The target is a UTRA domain-containing protein from an uncultured Parasutterella species.

Target sequence: MPKPVVVTFVYILPNAKNVLNIIKNHPSELIVSLVEQTTGRECVEVRQTFSGTEMPERVAQYFNLPVKSPSLRILRQYLDEWGRTIVASLSYHPADKFSFSISAKKKLLKGI

Starting minibinder sequence: DLDDFPGYFPFEIILFRLEDGSIILRVKELSKDGDDDKKEFEIYVPKEQAAEVLGLMLNALEALKEKLKKK

Folding the sequences together gives this model.
């Protein structure tokens, strides 16, 4: 039984809408790269925003969870040289099924 | 049905994991124009490639770093 893991809403420049036809046949291609190729706009910055939020109804339905179930929401905006968004994605993860971790270590010198 | 980016072309991708470790990506156009040509399809990704596809979807910063390495 397939289990839903993440629901992502993607927003691309309208003159790049043919990207859907391309990813159907080339699923390992990055959407950002395909939009760059189609529009001639180069992504030079990605901004990521992480939020704890309640699931929208549409998302909860895909997970078969109650409306307003807790989720981690990740907004990714891919910006060109002029600060314009060429791709944005909005991903929803059930709060109990996803974690994000970073680690920072103090560098230690030994043997001196 | 989200209005966060007016004027952009919207679609959704739902990632499903199967018990054997493979994944299915369901892609659906979300246009509000009542377009009869709305696209919806599924892509099957075998277990051997699933980790790469998951990494690309989950790690946008690594994907951008790879693009920037050429200069």
């Amino acid at each position: 039984m397939p289990k839903p893991v993440v629901v992502t809403f993607v927003y691309i420049l309208p003159n790049a809408k043919n990207v859907l036809n391309i990813i159907k046949n080339h699923p390992s291609e990055l959407i950002v790269s395909l939009v760059e190729q189609t529009t001639g706009r180069e992504c030079v910055e990605v901004r990521q925003t992480f939020s704890g939020t309640e699931m929208p109804e549409r998302v909860a339905q895909y997970f078969n969870l109650p409306v307003k179930s807790p989720s981690l929401r990740i907004l990714r905006q891919y910006l060109d040289e002029w600060g314009r968004t060429i791709v944005a994605s909005l991903s929803y993860h059930p709060a109990d099924k996803f974690s994000f971790s970073i680690s920072a270590k103090k560098k230690l010198l030994k043997g001196i | 049905d989200l209005d966060d980016f007016p004027g952009y072309f919207p679609f959704e991708i739902i990632l499903f994991r199967l018990e054997d470790g493979s994944i299915i990506l369901r892609v659906k156009e979300l246009s509000k124009d009542g377009d009869d040509d709305k696209k919806e399809f599924e892509i099957y990704v075998p277990k051997e490639q699933a980790a790469e596809v998951l990494g690309l979807m989950l790690n946008a910063l690594e994907a951008l770093k790879e693009k920037l390495k050429k200069k």

All structures and binding effects described here were computed, and none was measured in an experiment.

## Mutant 1: L15I, L18Y, K67L

The swaps L15I, L18Y and K67L were evaluated on the starting design, the initial template, and the prediction was strongly unfavorable. In the binder's first strand, Leu15 had formed backbone hydrogen bonds with target Val5 and Val6. Ile15 paired with target Thr8 instead, and binder Ile13 moved to target Val10, so the strand had slipped by two residues. Binder Tyr18 touched more of the target's N-terminus, while Leu67 traded a salt bridge with target Glu36 for contact with Val46. No single swap could be blamed.

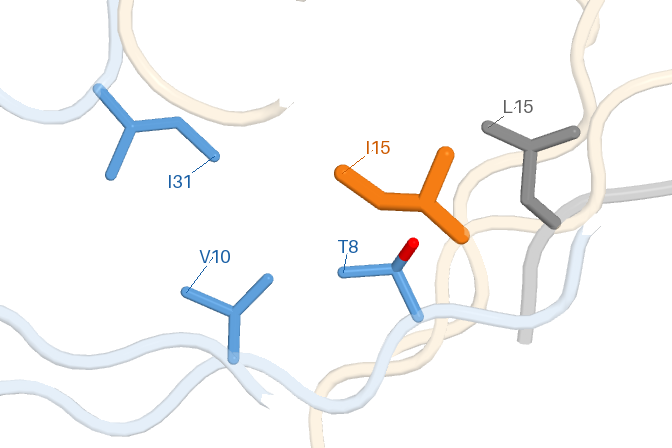
L15I is shown near target Thr8, Val10 and Ile31, with the old binder laid onto the new pose, the old side chain gray, the new one orange and target residues blue. These views use one predicted model apiece and draw its polar contacts as dashes; the discussion ignores those that don't recur across predictions.

## Mutant 2: I14V, I43V, L64Y

With I14V, I43V and L64Y, engagement with the target was predicted to be enhanced. In the binder's second helix, Leu64 had touched target Glu45 and Val46. Tyr64 lay against target Leu30, Val32, Cys43 and Val46, hydrogen bonding to Glu36 and the Cys43 backbone. Binder Val14 kept its partners and Val43 added target Lys24, although Lys67 lost its salt bridge. Tyrosine's ring and hydroxyl plausibly suited this partly polar patch, but its contribution was not isolated. This mutant became the template.

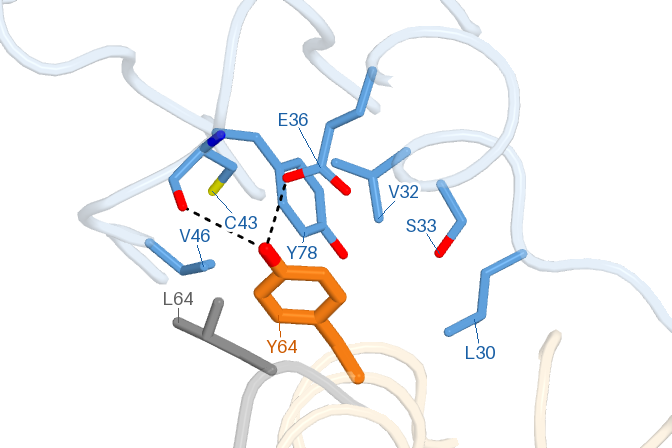
L64Y is shown among target Leu30, Val32, Glu36, Cys43 and Val46.

## Mutant 3: F11V, L18V, L30I

Versus the template, the mutant carrying F11V, L18V and L30I was predicted to bind worse. From the binder's first strand, Phe11 had reached a hydrophobic cluster of target Val10, Ile12, Leu20, Ile23 and Ile31. Val11 kept the backbone pairing, but its side chain met only Leu20. Binder Val18 and Ile30 contacted target Pro2 and Phe9, respectively. An underfilled cluster was a plausible explanation, though F11V was not tested alone.

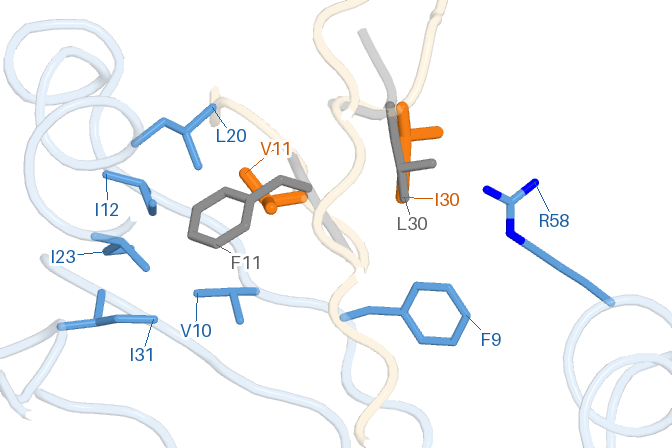
F11V and L30I are shown with target Phe9, Val10, Ile12, Leu20, Ile23 and Ile31.

## Mutant 4: A60P

A60P was assessed for its effect on binding, and the computed verdict was favorable. Binder Pro60 rested against target Arg76, as alanine had. Elsewhere, binder Ala63 gained contact with target Leu30 and binder Lys39 hydrogen bonded to target Asn21, while binder Leu15 lost its packing against target Val6. Proline often fits the start of a helix, and here it may have steadied the binder's second helix. The swap joined the template.

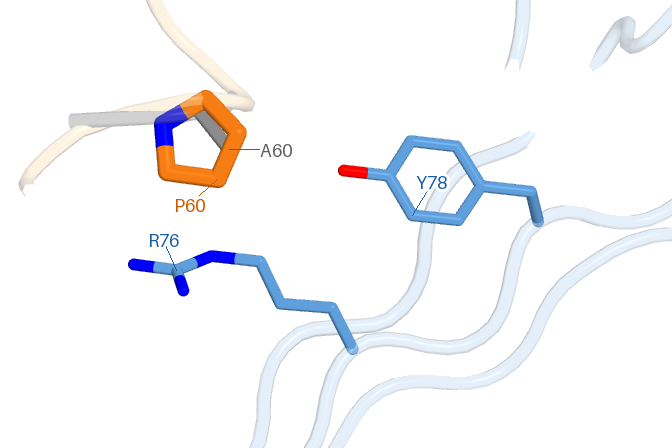
A60P is shown beside target Arg76 and Tyr78.

## Mutant 5: K39I

When the binder took on K39I, its predicted engagement was roughly preserved. Lys39, in a binder loop, had touched target Leu20 and hydrogen bonded to Asn21. Isoleucine kept the nonpolar contact but could not make the bond. That bond apparently added little, perhaps because water could satisfy the same groups. The template kept its lysine.

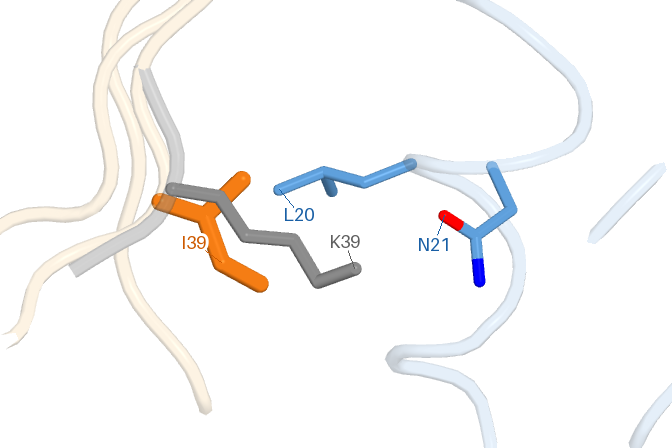
K39I is shown beside target Leu20 and Asn21.

## Mutant 6: F16W

Compared with the template, F16W was modelled to bind about equally well. Phe16, in the binder's first strand, had lain along target Pro2, Lys3 and Pro4, and tryptophan retained both prolines. Aromatic rings stack well against proline, so either ring seemed sufficient. The swap was not kept.

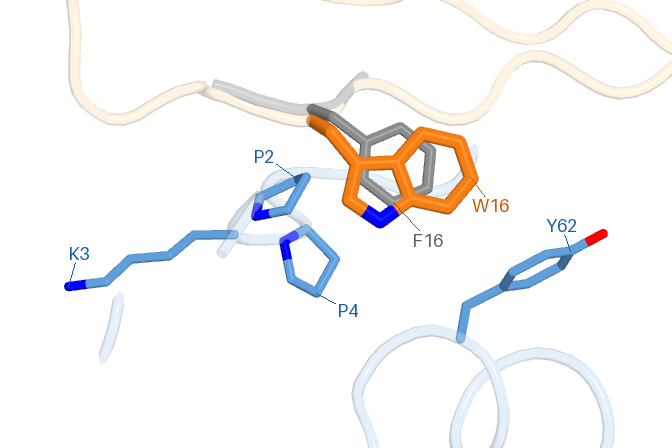
F16W is shown with target Pro2, Lys3, Pro4 and Tyr62.

## Mutant 7: F16W, E19D, M57R

F16W, E19D and M57R were evaluated together, and the predicted effect was neutral. Binder Trp16 now reached target Tyr62 as well as Pro2, Lys3 and Pro4. Binder Glu19, in a loop, and Met57, in the first helix, had only grazed the target. Their replacements hydrogen bonded to its backbone, Asp19 at Met1 and Arg57 at Pro27 and Glu29. These bonds may only have repaid the cost of displacing water, and the template stayed unchanged.

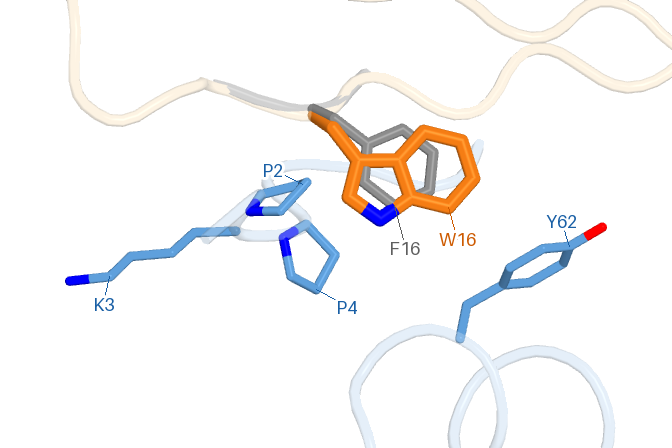
F16W is shown in this combination with target Pro2, Lys3, Pro4 and Tyr62.

## Mutant 8: F5L, F11E, R26K

With F5L, F11E and R26K, engagement was expected to be severely impaired. Binder Phe5, in the N-terminal loop, had covered target Tyr11, Leu75, Gln77 and Ala88, whereas Leu5 only brushed Leu75 and Ala88. Binder Glu11 left the hydrophobic cluster for target Lys17 and lost its backbone pairing with Val10. Binder position 26 remained marginal, and the pose shifted. Burying a charge is costly and losing two rings probably weakened packing, but these effects could not be separated.

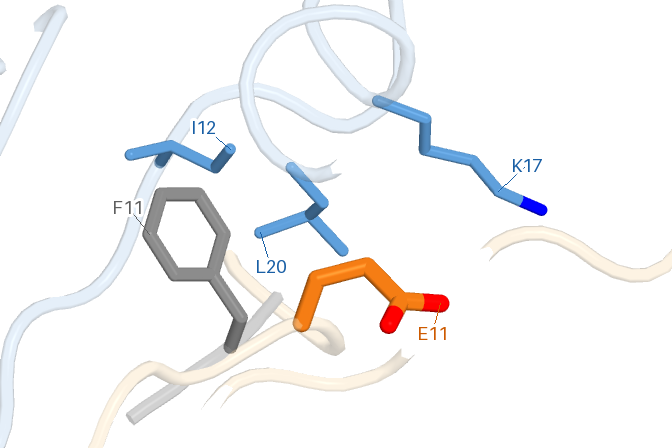
F11E is shown near target Ile12, Lys17 and Leu20, with the old binder laid onto the new pose.

## Mutant 9: R26F

Against the template, R26F was predicted to bind about as well. Arg26, in the binder's second strand, had scarcely reached target Tyr62, and phenylalanine settled against it. The added aromatic contact brought no clear benefit, suggesting a peripheral position, and the swap was set aside.

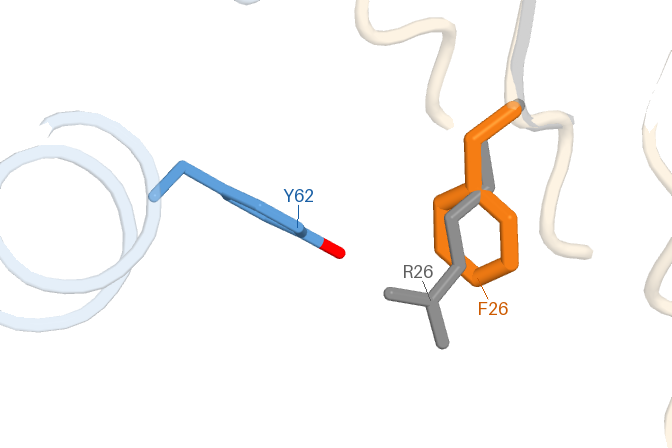
R26F is shown beside target Tyr62.

## Mutant 10: L2H, I13G, M57R

The combination of L2H, I13G and M57R was assessed, and the computed call was neutral. Binder His2 lost leucine's contact with target Phe9 but kept the backbone hydrogen bond to Tyr11. Binder Gly13 still paired with target Thr8, and Arg57 again bonded to the backbone of target Pro27 and Glu29. Binder positions 2 and 13 seemed to work mainly through their backbones, although gains and losses could have cancelled. None of the swaps was kept.

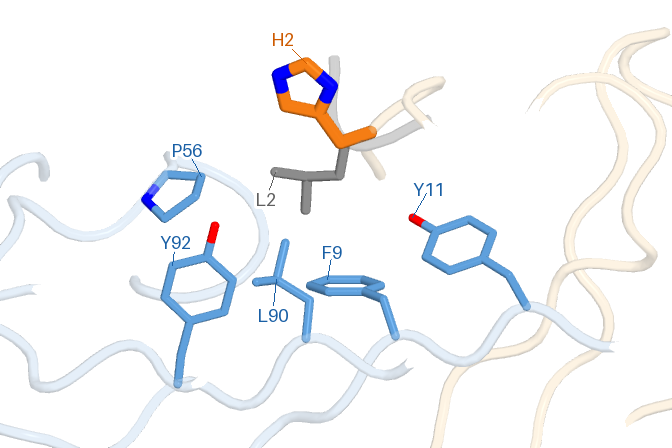
L2H is shown with target Phe9, Tyr11, Pro56, Leu90 and Tyr92.

## Mutant 11: Y8S

Once the binder took on Y8S, its predicted engagement fell sharply. Tyr8, in the loop before the binder's first strand, had nestled against target Tyr11, Ile12, Leu13 and Thr85 and hydrogen bonded to the Thr85 backbone. Serine merely skimmed target Pro14. The pose shifted, and binder Phe5 lost target Leu75 and Gln77. Because this swap came alone, it suggested that the tyrosine anchored the loop, a job for which a small hydroxyl side chain lacked the reach.

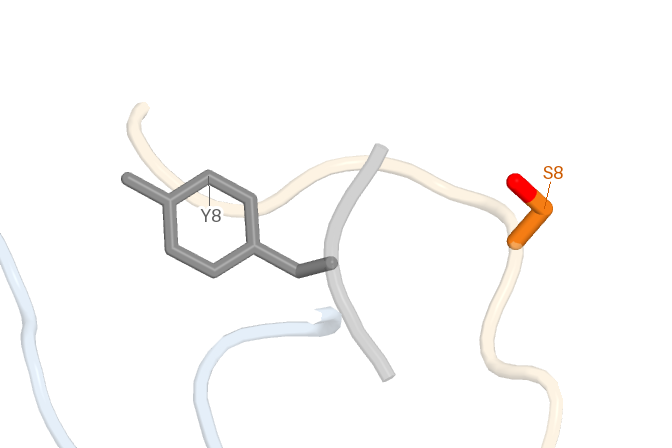
Y8S is shown with the old binder laid onto the new pose and no target residue close enough to draw.

## Mutant 12: R17Q, K39I, M57R

Versus the template, the mutant with R17Q, K39I and M57R was modelled to bind far worse. Binder Arg17 had paired with the backbone of target Lys3. Gln17 paired with target Val5 and Val6, and binder Ile13 with target Val10, repeating the two-residue slip. Binder Ile39 had no stable contact, and Arg57 hardly reached target Gln48. K39I and M57R had appeared in neutral mutants, but R17Q was never tried alone, so either it or the combination could have been responsible.

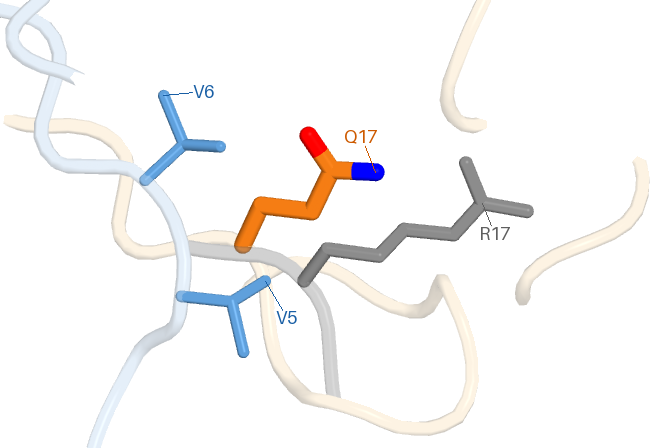
R17Q is shown near target Val5 and Val6, with the old binder laid onto the new pose.

## Mutant 13: F9G, M57T, P60Q

F9G, M57T and P60Q were evaluated together, and the prediction was strongly unfavorable. Phe9, opening the binder's first strand, had paired with the backbone of target Ile12 and leaned against Ile12, Lys17 and Leu20. Glycine only grazed target Pro14 in a shifted pose. Binder Thr57 made little contact, and Gln60 lost target Arg76. Removing both an aromatic anchor and a rigid proline may have loosened the interface, though their shares were unknown.

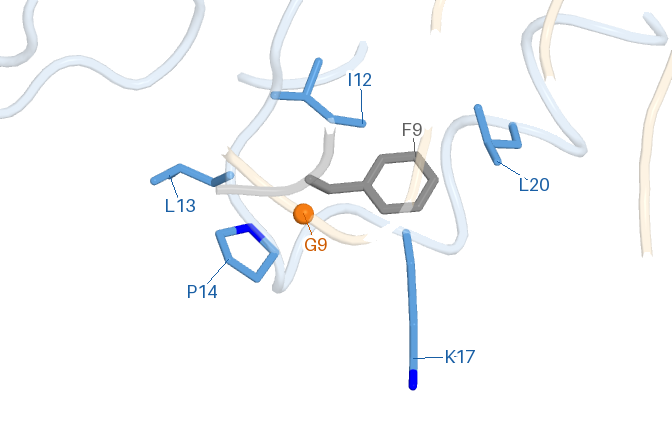
F9G is shown with target Ile12, Leu13, Pro14, Lys17 and Leu20.

## Mutant 14: L30I

With L30I alone, engagement was expected to be essentially preserved. Leu30, in a binder loop, had rested on target Phe9, while isoleucine only brushed Phe9 and Arg58. Close packing there seemed dispensable, which also suggested that L30I alone did not explain mutant 3. The template retained leucine.

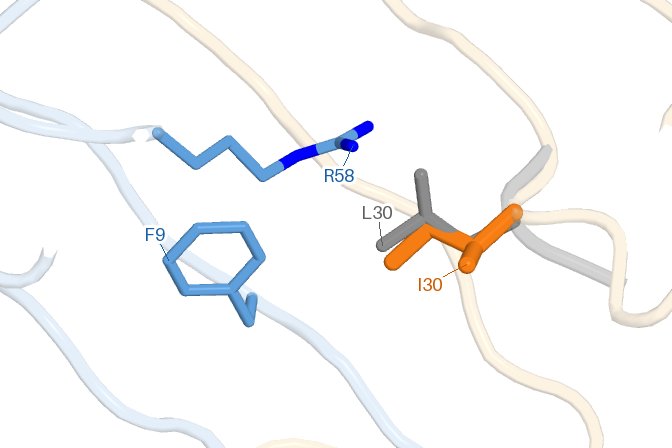
L30I is shown beside target Phe9 and Arg58.

## Mutant 15: P10L

Relative to the template, P10L was predicted to bind about equally well. In the binder's first strand, Leu10 kept proline's contact with target Tyr11 and added Phe9, while binder Phe5 lost target Leu75. These small changes may have balanced out, and the swap was not adopted.

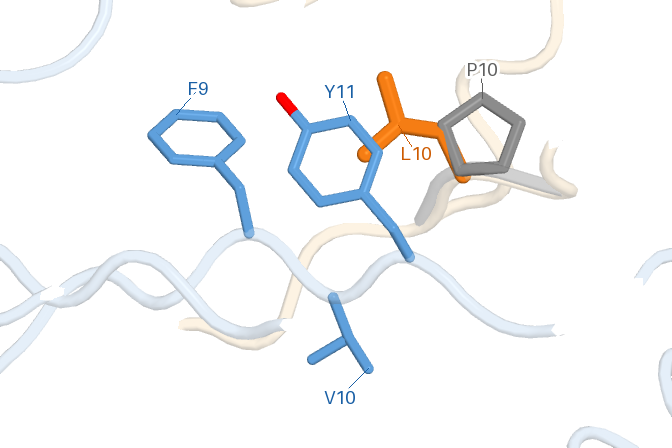
P10L is shown with target Phe9, Val10 and Tyr11.

## Mutant 16: L56A

L56A was assessed for its effect on binding, and the prediction was neutral. Leu56, in the binder's first helix, had lain against target Ser28 and Leu30, which alanine scarcely reached. Binder Glu52 gained contact with target Ser28, possibly offsetting the loss. The template again stayed unchanged.

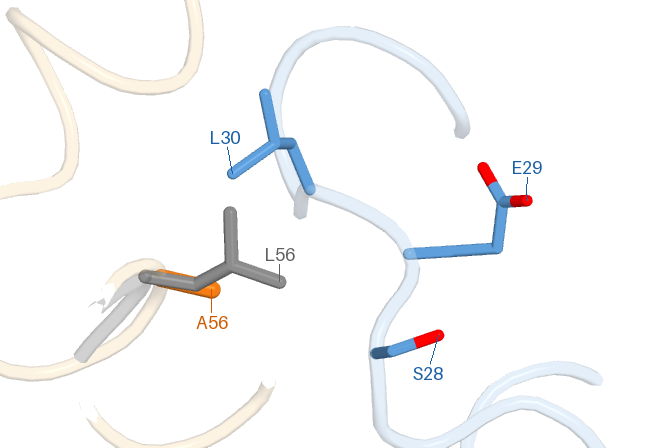
L56A is shown near target Ser28, Glu29 and Leu30.

## The resulting design

The best design was mutant 4, carrying I14V, I43V, A60P and L64Y. It was predicted to bind far better than the starting design, with a confidently modelled interface.

Final sequence: DLDDFPGYFPFEIVLFRLEDGSIILRVKELSKDGDDDKKEFEVYVPKEQAAEVLGLMLNPLEAYKEKLKKK

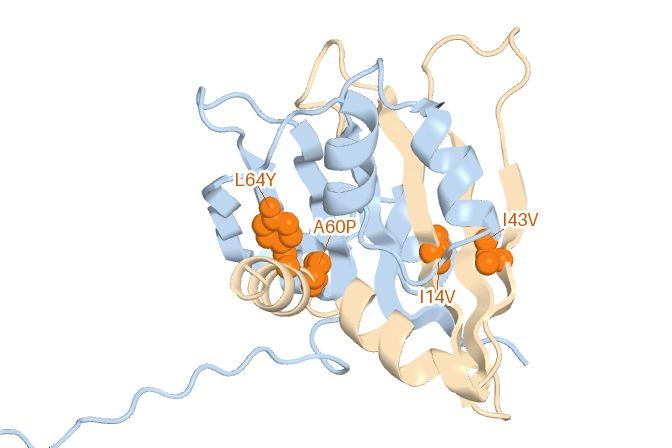
The whole final complex is shown with the target pale blue, the binder pale orange and the side chains that differ from the start as orange spheres.

## What this target wants from a binder

The predictions favored a binder strand, residues 9 to 17, paired in register with the target backbone from Ile12 back to Lys3. They also favored aromatic side chains in and just before that strand. The evidence was clearest for binder Tyr8, against target Tyr11 to Leu13 and Thr85. Combined swaps supported keeping binder Phe5, Phe9 and Phe11, the last filling the cluster around target Leu20.

In the binder's second helix, the predictions favored proline at position 60 and, as part of a group of swaps, tyrosine at 64, where it could both pack and hydrogen bond near target Glu36 and Cys43. Binder positions 10, 16, 26, 30, 39 and 56 each tolerated the swap tried, without clear gain.

The designs to avoid, by these predictions, were those that shrank the aromatic anchors, put a charge at binder position 11, or let the strand slip out of register, as happened in the mutants containing L15I and R17Q.